Client: My target is a bacterial thiol-disulfide oxidoreductase: MNNFDKRPLLIYDGECQFCIKWANKFKISTGDHVTFIPLQNIPLDFSYVTRAACLKSVHFINIDDKTSKGAEAIFQLFYSSNKARIFFILYKWIPPFRFISELIYSWIARNRHLFS

The starting design is an antibody Fv: VH: DVQLQESGPSLVKPSQTLSLTCSVTGDSVTRNSWSWIRKFPGNRLEYMGYVNKNGDTDYNPSLKSRISITRDTSKNQYYLDLNSVTTEDTATYYCANNYFDYWGQGTLVTVSA VL: DIVLTQSPATLSVTPGNSVSLSCRASQSVDKFLHWYQQKSHESPRLLIKYASTLESGIPSRFRGRGRGTRFRLSINSVETEDFGMYFCQQTLNQLVTFGGGTKLEIK

Here is the predicted structure of the unmutated complex.
Amino acid sequence: MNNFDKRPLLIYDGECQFCIKWANKFKISTGDHVTFIPLQNIPLDFSYVTRAACLKSVHFINIDDKTSKGAEAIFQLFYSSNKARIFFILYKWIPPFRFISELIYSWIARNRHLFS
Amino acid sequence: DVQLQESGPSLVKPSQTLSLTCSVTGDSVTRNSWSWIRKFPGNRLEYMGYVNKNGDTDYNPSLKSRISITRDTSKNQYYLDLNSVTTEDTATYYCANNYFDYWGQGTLVTVSA
Amino acid sequence: DIVLTQSPATLSVTPGNSVSLSCRASQSVDKFLHWYQQKSHESPRLLIKYASTLESGIPSRFRGRGRGTRFRLSINSVETEDFGMYFCQQTLNQLVTFGGGTKLEIK
Repeated sequence: MNNFDKRPLLIYDGECQFCIKWANKFKISTGDHVTFIPLQNIPLDFSYVTRAACLKSVHFINIDDKTSKGAEAIFQLFYSSNKARIFFILYKWIPPFRFISELIYSWIARNRHLFS
Repeated sequence: DVQLQESGPSLVKPSQTLSLTCSVTGDSVTRNSWSWIRKFPGNRLEYMGYVNKNGDTDYNPSLKSRISITRDTSKNQYYLDLNSVTTEDTATYYCANNYFDYWGQGTLVTVSA
Repeated sequence: DIVLTQSPATLSVTPGNSVSLSCRASQSVDKFLHWYQQKSHESPRLLIKYASTLESGIPSRFRGRGRGTRFRLSINSVETEDFGMYFCQQTLNQLVTFGGGTKLEIK
């Protein structure tokens, strides 16, 4: 039952200052196209995505309940907002781009204390 | 069309493990998230936790060290194990789907020496 | 934890009269608040979901309203079948909590 005005969701860590900063920048860029939810307030309706999973990486839930995480989630966020759509297309069809994007995301996620 | 039924012992001794089964008909345990709730004497309801359609769990922090929720997809059942029970765990135990529109009948479990 | 405080604890009413039950949350739960009825020896029955949406099969004399921290359940022209316990529940986060309940009894 996903009926938040039929908008996609981005789930971020609401207690991580680096994550809050980037979520706020993404909100400005995507406007009202996507609903941003801190993982601390995931409604029970979305119990198929656990808090533990969202602590490891950002999650994006499409209107059809398909989920993506990490770099894919970021590209899906902008793709769904009609922004920078080429990056998701590259991610989907070019395996080296996909691999490198997730490595960069993972490095940033592991080292987020350097960017706060 | 969705029906849930709790089963298990009605009496458990302190320090033992309380084990309950919820049998689901009319839906598959792999298609939804499934919960355990208990009602204490005095009408206080406590949410215990869930198992989701991927088999992942989330538990009430007050129970996290003692609770385990598992499932058996071949039997279409899910289970509650509560370790090291005390008389304060005496309650009526309910299984329910994650939207709480389908509940089992409830089973009273008494913890007594 | 989000604490839900229901009032009154007991409400006595003559059938045919209308009543209103209160649920207050310790922090905003937006519209993620639900109402249940539980009669003696029965399991809870969902009445109202998302603060104001009537569950299928529930009589229209039940009405929910509220958002944020203050919620009410109204029952127009209470019938004898309506006596029992009423609980509010929040699902804003995955630590679901329930109110302490209101007993609706015949005056």

How does it sit on the target?

Consultant: The structures and binding effects here are all model predictions, not experimental findings. Numbering runs sequentially along each chain.

The antibody gathers around a target loop. Target Leu44 lies against heavy-chain Tyr50, Asn98 and Phe100 and light-chain Thr91, Gln94 and Val96. Target Ser47 hydrogen-bonds with heavy-chain Ser33 and Asn98 and, through its backbone, with heavy-chain Tyr50 and Asn52. Nearby, light-chain Phe32 rests on target Phe4 and Pro43, and light-chain Tyr50 hydrogen-bonds to target Asp45.

Client: What is the impact of heavy-chain N52F + F100Y on binding strength?

Consultant: Predicted binding strength decreases sharply. In CDR-H2, Asn52 hydrogen-bonds to the target's Ser47 backbone, which a phenylalanine side chain cannot do. In CDR-H3, Tyr100 adds a hydroxyl to a ring that meets the target's nonpolar Leu44. Either could hurt, but the mutant has no reliable pose to show which.

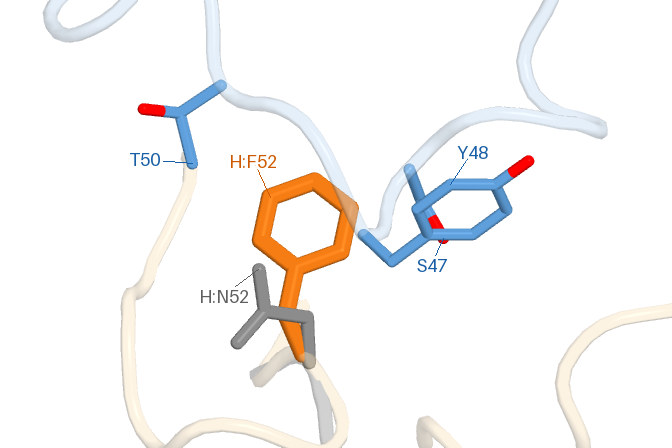
Heavy-chain N52F overlaid on the earlier pose, with the old side chain gray, the new one orange, and target Ser47, Tyr48 and Thr50 blue. Each close-up shows one of several predicted models, with close polar atoms joined by dashes; the description keeps to bonds found in a majority of the models.

Client: Should heavy-chain K53I + light-chain L92F be considered a downgrade?

Consultant: Yes, a large predicted downgrade. Heavy-chain Lys53 lies against target Tyr48, while light-chain Leu92 only grazes target Asn41, Ile42 and Pro43. Branched isoleucine may fit less well than flexible lysine, but the mutant cannot be placed with confidence, so the cause is open.

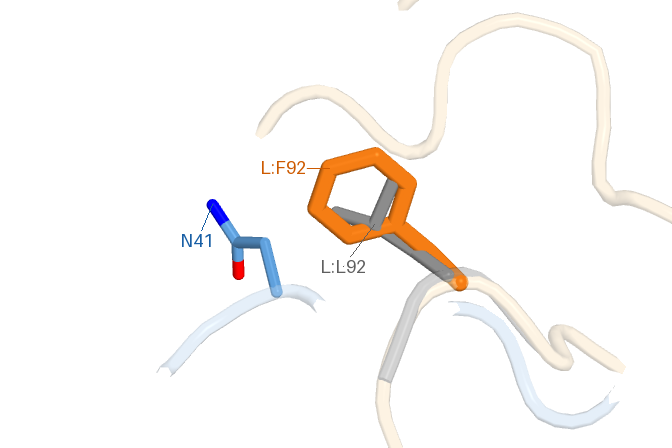
Light-chain L92F overlaid on the earlier pose, beside target Asn41.

Client: True or false: heavy-chain Y99D + light-chain D30Y strengthens binding.

Consultant: False; modelled binding gets much weaker, and the pose is uncertain. Heavy-chain Tyr99 leans on target Met1, and a short, charged aspartate is probably a poor partner for methionine. Light-chain Asp30 has no consistent target contact to lose.

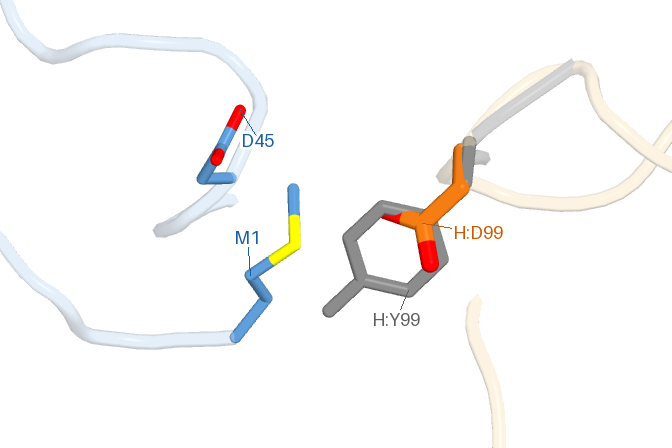
Heavy-chain Y99D overlaid on the earlier pose, near target Met1 and Asp45.

Client: Is heavy-chain Y99V + F100W expected to enhance or reduce affinity?

Consultant: It is expected to reduce it greatly. Valine has less reach than Tyr99 toward target Met1, and tryptophan may crowd the spot where Phe100 meets target Leu44. Both ideas rest on the old contacts, since no dependable new arrangement emerges.

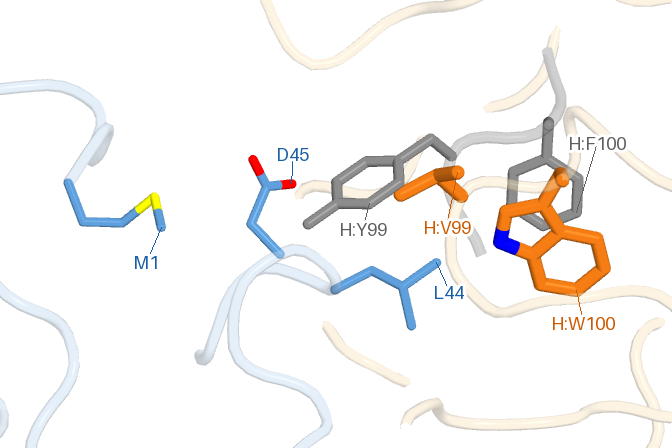
Heavy-chain Y99V + F100W with target Met1, Leu44 and Asp45.

Client: How does heavy-chain Y99L + light-chain T91R affect binding strength?

Consultant: Computed binding strength falls steeply, with no trustworthy pose. Light-chain Thr91 sits against target Leu44, their backbones hydrogen-bonded, so a long, charged arginine may be hard to accommodate. The heavy-chain ring that meets target Met1 also goes, so neither substitution can be singled out.

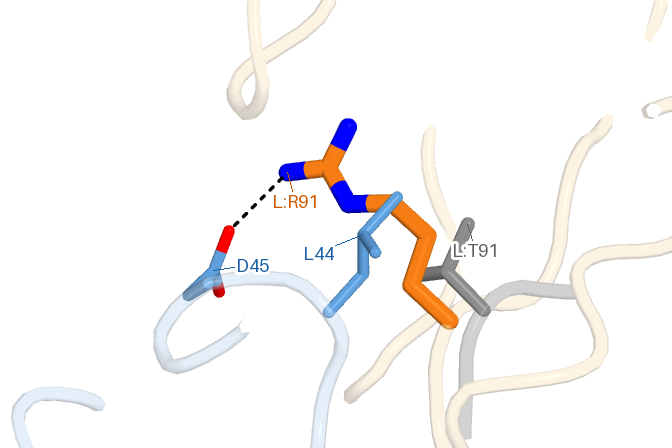
Light-chain T91R with target Leu44 and Asp45.

Client: Is heavy-chain N54Y + light-chain L92F a downgrade from the starting design?

Consultant: No, a predicted upgrade, and this mutant becomes the running best. In CDR-L3, Phe92 settles against target Asn41, which leucine only skims; a broad ring plausibly offers more surface. Heavy-chain Tyr54, like the asparagine it replaces, only brushes target Tyr48, so its contacts reveal no gain. Since L92F is tolerated here, heavy-chain K53I looks the likelier problem in their earlier pairing.

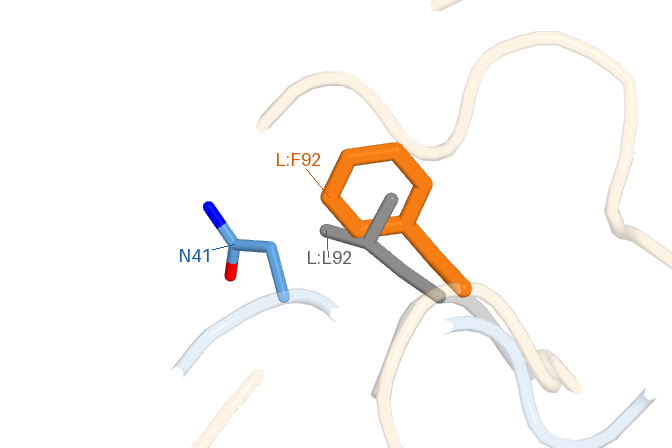
Light-chain L92F beside target Asn41.

Client: True or false: heavy-chain N52M + N98Y strengthens binding.

Consultant: False; predicted binding is far weaker than for the running best. Asn52 hydrogen-bonds to the backbone of target Ser47 and Tyr48, while Asn98 bonds to target Ser47 and touches Leu44. The mutant's placement is unresolved, but exchanging compact amides for larger side chains probably disrupts this polar network.

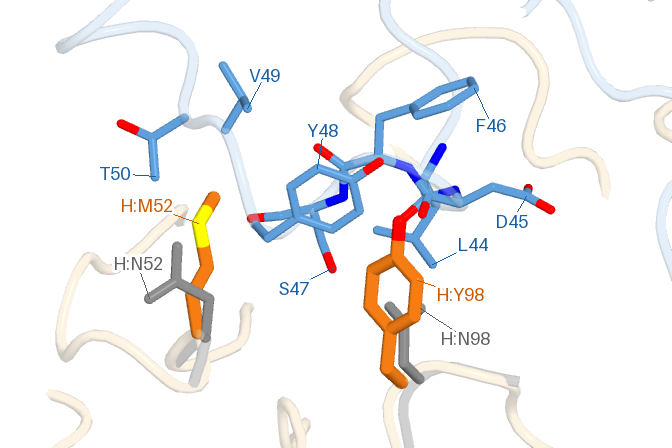
Heavy-chain N52M + N98Y overlaid on the earlier pose, along target Leu44 through Thr50.

Client: Would light-chain F32Y + Y50L be affinity-enhancing or affinity-reducing?

Consultant: It is expected to be strongly reducing. Leucine cannot keep Tyr50's side-chain hydrogen bonding to target Asp45, and Tyr32 adds a hydroxyl to a ring lying on target Phe4, Lys6 and Pro43. Losing the bond is a plausible cause, though there is no credible pose to check.

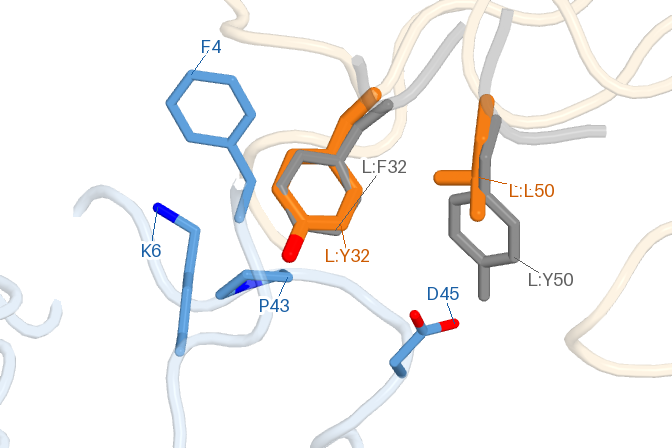
Light-chain F32Y + Y50L with target Phe4, Lys6, Pro43 and Asp45.

Client: What does heavy-chain Y50F + light-chain D30E do to binding strength?

Consultant: Predicted binding strength increases, and both substitutions join the running best. Heavy-chain Phe50 gives up the hydrogen bond to the target's Ser47 backbone but still lies against Leu44 and Ser47, and now Thr50 too. Light-chain Glu30 forms a salt bridge with target Lys6, which aspartate scarcely reaches; the extra methylene probably closes the gap. Either or both may supply the gain.

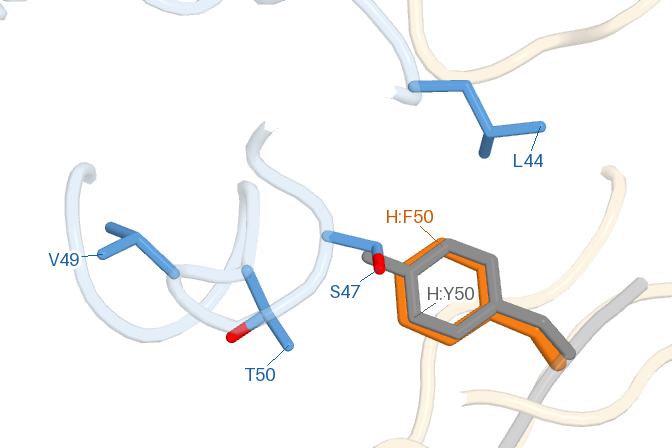
Heavy-chain Y50F with target Leu44, Ser47, Val49 and Thr50.

Client: Should light-chain K31H + F32T count as a downgrade from the running best?

Consultant: No, it is a modelled upgrade, and both are carried forward. Lys31 has no stable target contact, whereas His31 rests on target Met1 and hydrogen-bonds to its backbone. Thr32 trades the ring's contacts with target Phe4, Lys6 and Pro43 for a hydrogen bond to Asn3. Light-chain Tyr50 also gains contact with target Met1 and Asn2. Together, the substitutions may let the target's N-terminus settle closer.

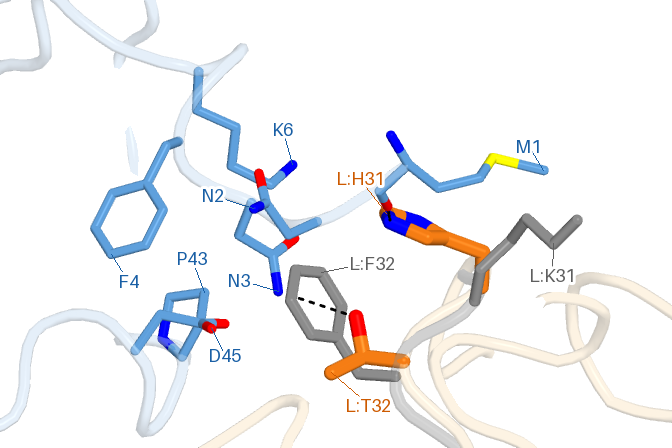
Light-chain K31H + F32T with target Met1, Asn2, Asn3, Phe4, Lys6 and Pro43.

Client: True or false: heavy-chain F50Y + N52T strengthens binding.

Consultant: False; computed binding gets much weaker, without a convincing pose. Threonine may be too short to reproduce Asn52's bond to the target's Ser47 backbone and its contact with Tyr48. Restoring Tyr50 could cost the contact with target Thr50, but earlier designs dock with that tyrosine, so suspicion falls more on N52T.

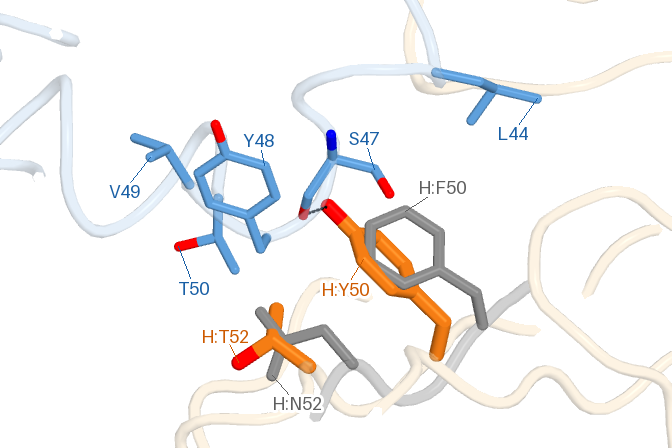
Heavy-chain F50Y + N52T with target Leu44, Ser47, Tyr48 and Thr50.

Client: Is heavy-chain N98Y + light-chain L95M expected to raise or lower affinity?

Consultant: It is expected to lower it substantially. Heavy-chain Tyr98 still touches target Leu44 and bonds to the Asp45 backbone, but loses asparagine's bonds to Leu44 and Ser47. Light-chain His31 and Thr32 also lose their bonds to target Met1 and Asn3, suggesting that the bulky ring displaces the target. Light-chain Met95, like leucine, hardly meets target Arg51.

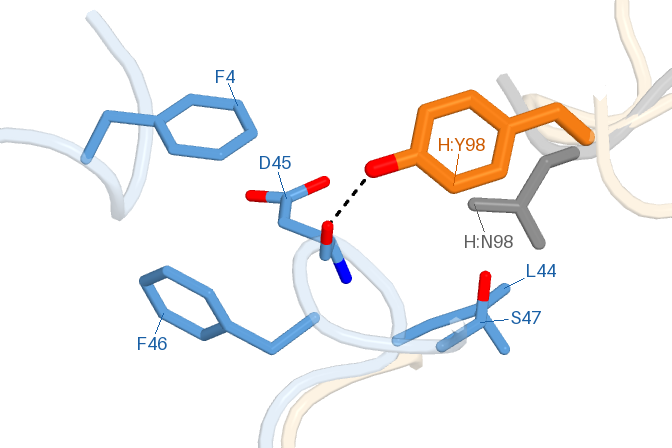
Heavy-chain N98Y with target Leu44, Asp45, Phe46 and Ser47.

Client: What is the effect of heavy-chain F50L + N98R on binding strength?

Consultant: Modelled binding strength drops markedly. Leu50 only skims target Leu44 and Ser47, where phenylalanine makes close contact. Arg98 bonds to the target's Asp45 backbone in place of Leu44 and Ser47. Heavy-chain Tyr99 gains contact with target Asp45, but heavy-chain Tyr54 loses the contact it has by now made with target Tyr48. The central loop appears less well held.

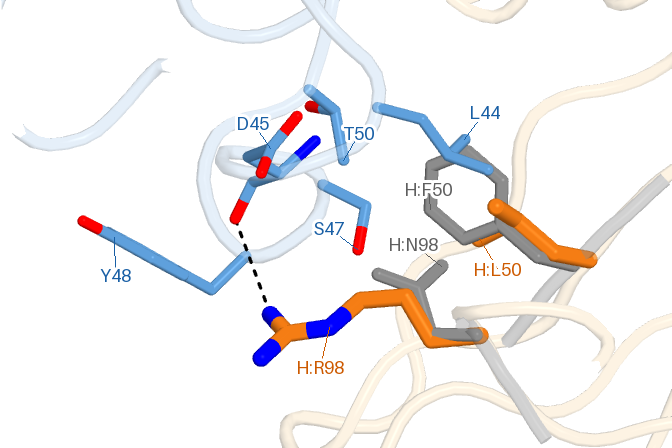
Heavy-chain F50L + N98R with target Leu44, Asp45, Ser47, Tyr48 and Thr50.

Client: Would heavy-chain D58L + light-chain L95N be a downgrade?

Consultant: Yes, a severe one in the predictions. Heavy-chain Asp58 forms a salt bridge with target Arg51, which uncharged leucine cannot keep. Light-chain Asn95 loses leucine's faint contact with that arginine, and light-chain Thr32 loses its bond to target Asn3. The missing charge pair is the likeliest cause, though it is not isolated.

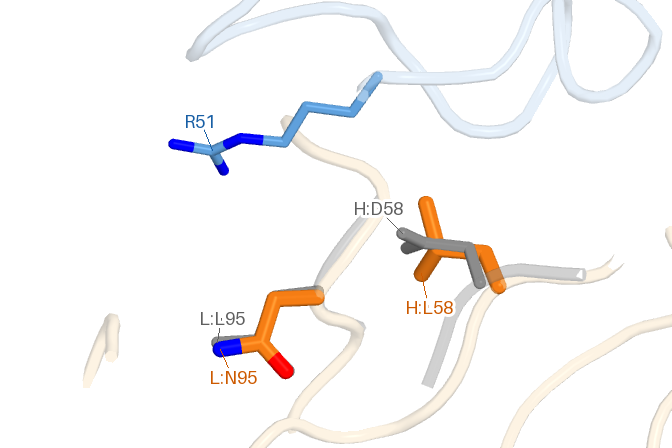
Heavy-chain D58L + light-chain L95N beside target Arg51.

Client: True or false: heavy-chain Y54W + light-chain T91N strengthens binding.

Consultant: False; binding is predicted to weaken greatly. Heavy-chain Trp54 keeps the contact with target Tyr48, and light-chain Asn91 still engages target Leu44 while adding a bond to Asp45. Those contacts do not explain the result, but losses elsewhere might: light-chain Thr32 and Gln94 lose bonds to target Asn3 and the Phe46 backbone, and light-chain Tyr50 no longer lies against target Asp45.

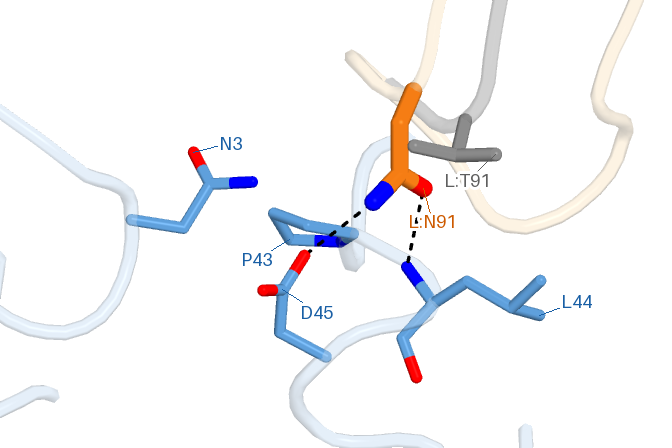
Light-chain T91N with target Asn3, Pro43, Leu44 and Asp45.

Client: Should heavy-chain S33F + Y59R enhance or reduce affinity?

Consultant: A large reduction is expected. Phe33 presses on target Leu44 and Ser47 but gives up serine's bond to Ser47, and heavy-chain Asn98 loses its hold on both residues. The ring seems to intrude on the polar network. Arg59 loses tyrosine's marginal contact with target Arg51, and charge repulsion could also contribute.

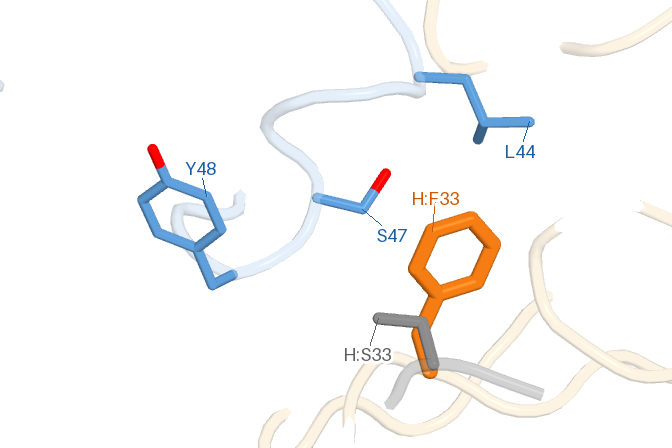
Heavy-chain S33F with target Leu44, Ser47 and Tyr48.

Client: Which design is best overall?

Consultant: The one combining heavy-chain Y50F + N54Y with light-chain D30E + K31H + F32T + L92F, which is predicted to bind far better than the start and has a confidently modelled interface: VH: DVQLQESGPSLVKPSQTLSLTCSVTGDSVTRNSWSWIRKFPGNRLEYMGFVNKYGDTDYNPSLKSRISITRDTSKNQYYLDLNSVTTEDTATYYCANNYFDYWGQGTLVTVSA VL: DIVLTQSPATLSVTPGNSVSLSCRASQSVEHTLHWYQQKSHESPRLLIKYASTLESGIPSRFRGRGRGTRFRLSINSVETEDFGMYFCQQTFNQLVTFGGGTKLEIK

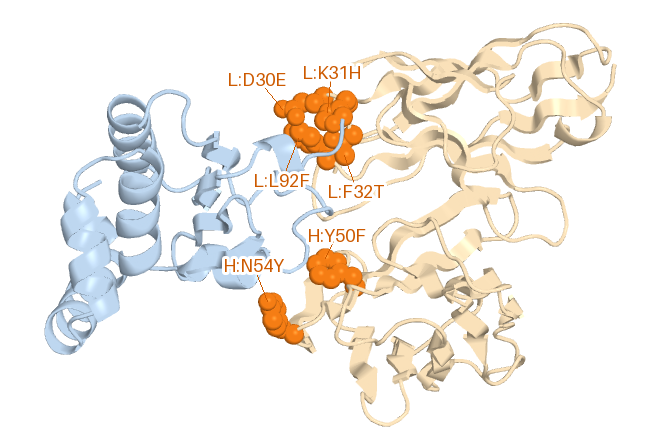
The final complex, with the target pale blue, the binder pale orange, and side chains that differ from the start as orange spheres.

Client: What does this target want from a binder?

Consultant: The predictions favor a close fit around target Leu44, provided by the rings of heavy-chain Phe50 and Phe100 together with light-chain Thr91, Gln94 and Val96. For target Ser47, they favor small hydrogen-bonding partners: heavy-chain Ser33, Asn52 and Asn98.

Around that core, they favor acidic side chains facing basic ones, with heavy-chain Asp58 at target Arg51 and light-chain Glu30 at target Lys6. Rings suit the edges, with light-chain Phe92 on target Asn41, light-chain Tyr50 at target Asp45, and heavy-chain Tyr54 joining Lys53 on target Tyr48. Polar light-chain His31 and Thr32 engage the target's N-terminus.

They disfavor bulk at heavy-chain positions 33 and 98, replacing heavy-chain Asn52, Asp58 or Tyr99, and enlarging heavy-chain Phe100 or light-chain Thr91. Because the substitutions come in pairs, these single-position preferences remain inferences. Overall, the predictions favor adding contacts around the rim while preserving the fit around target Leu44 and Ser47.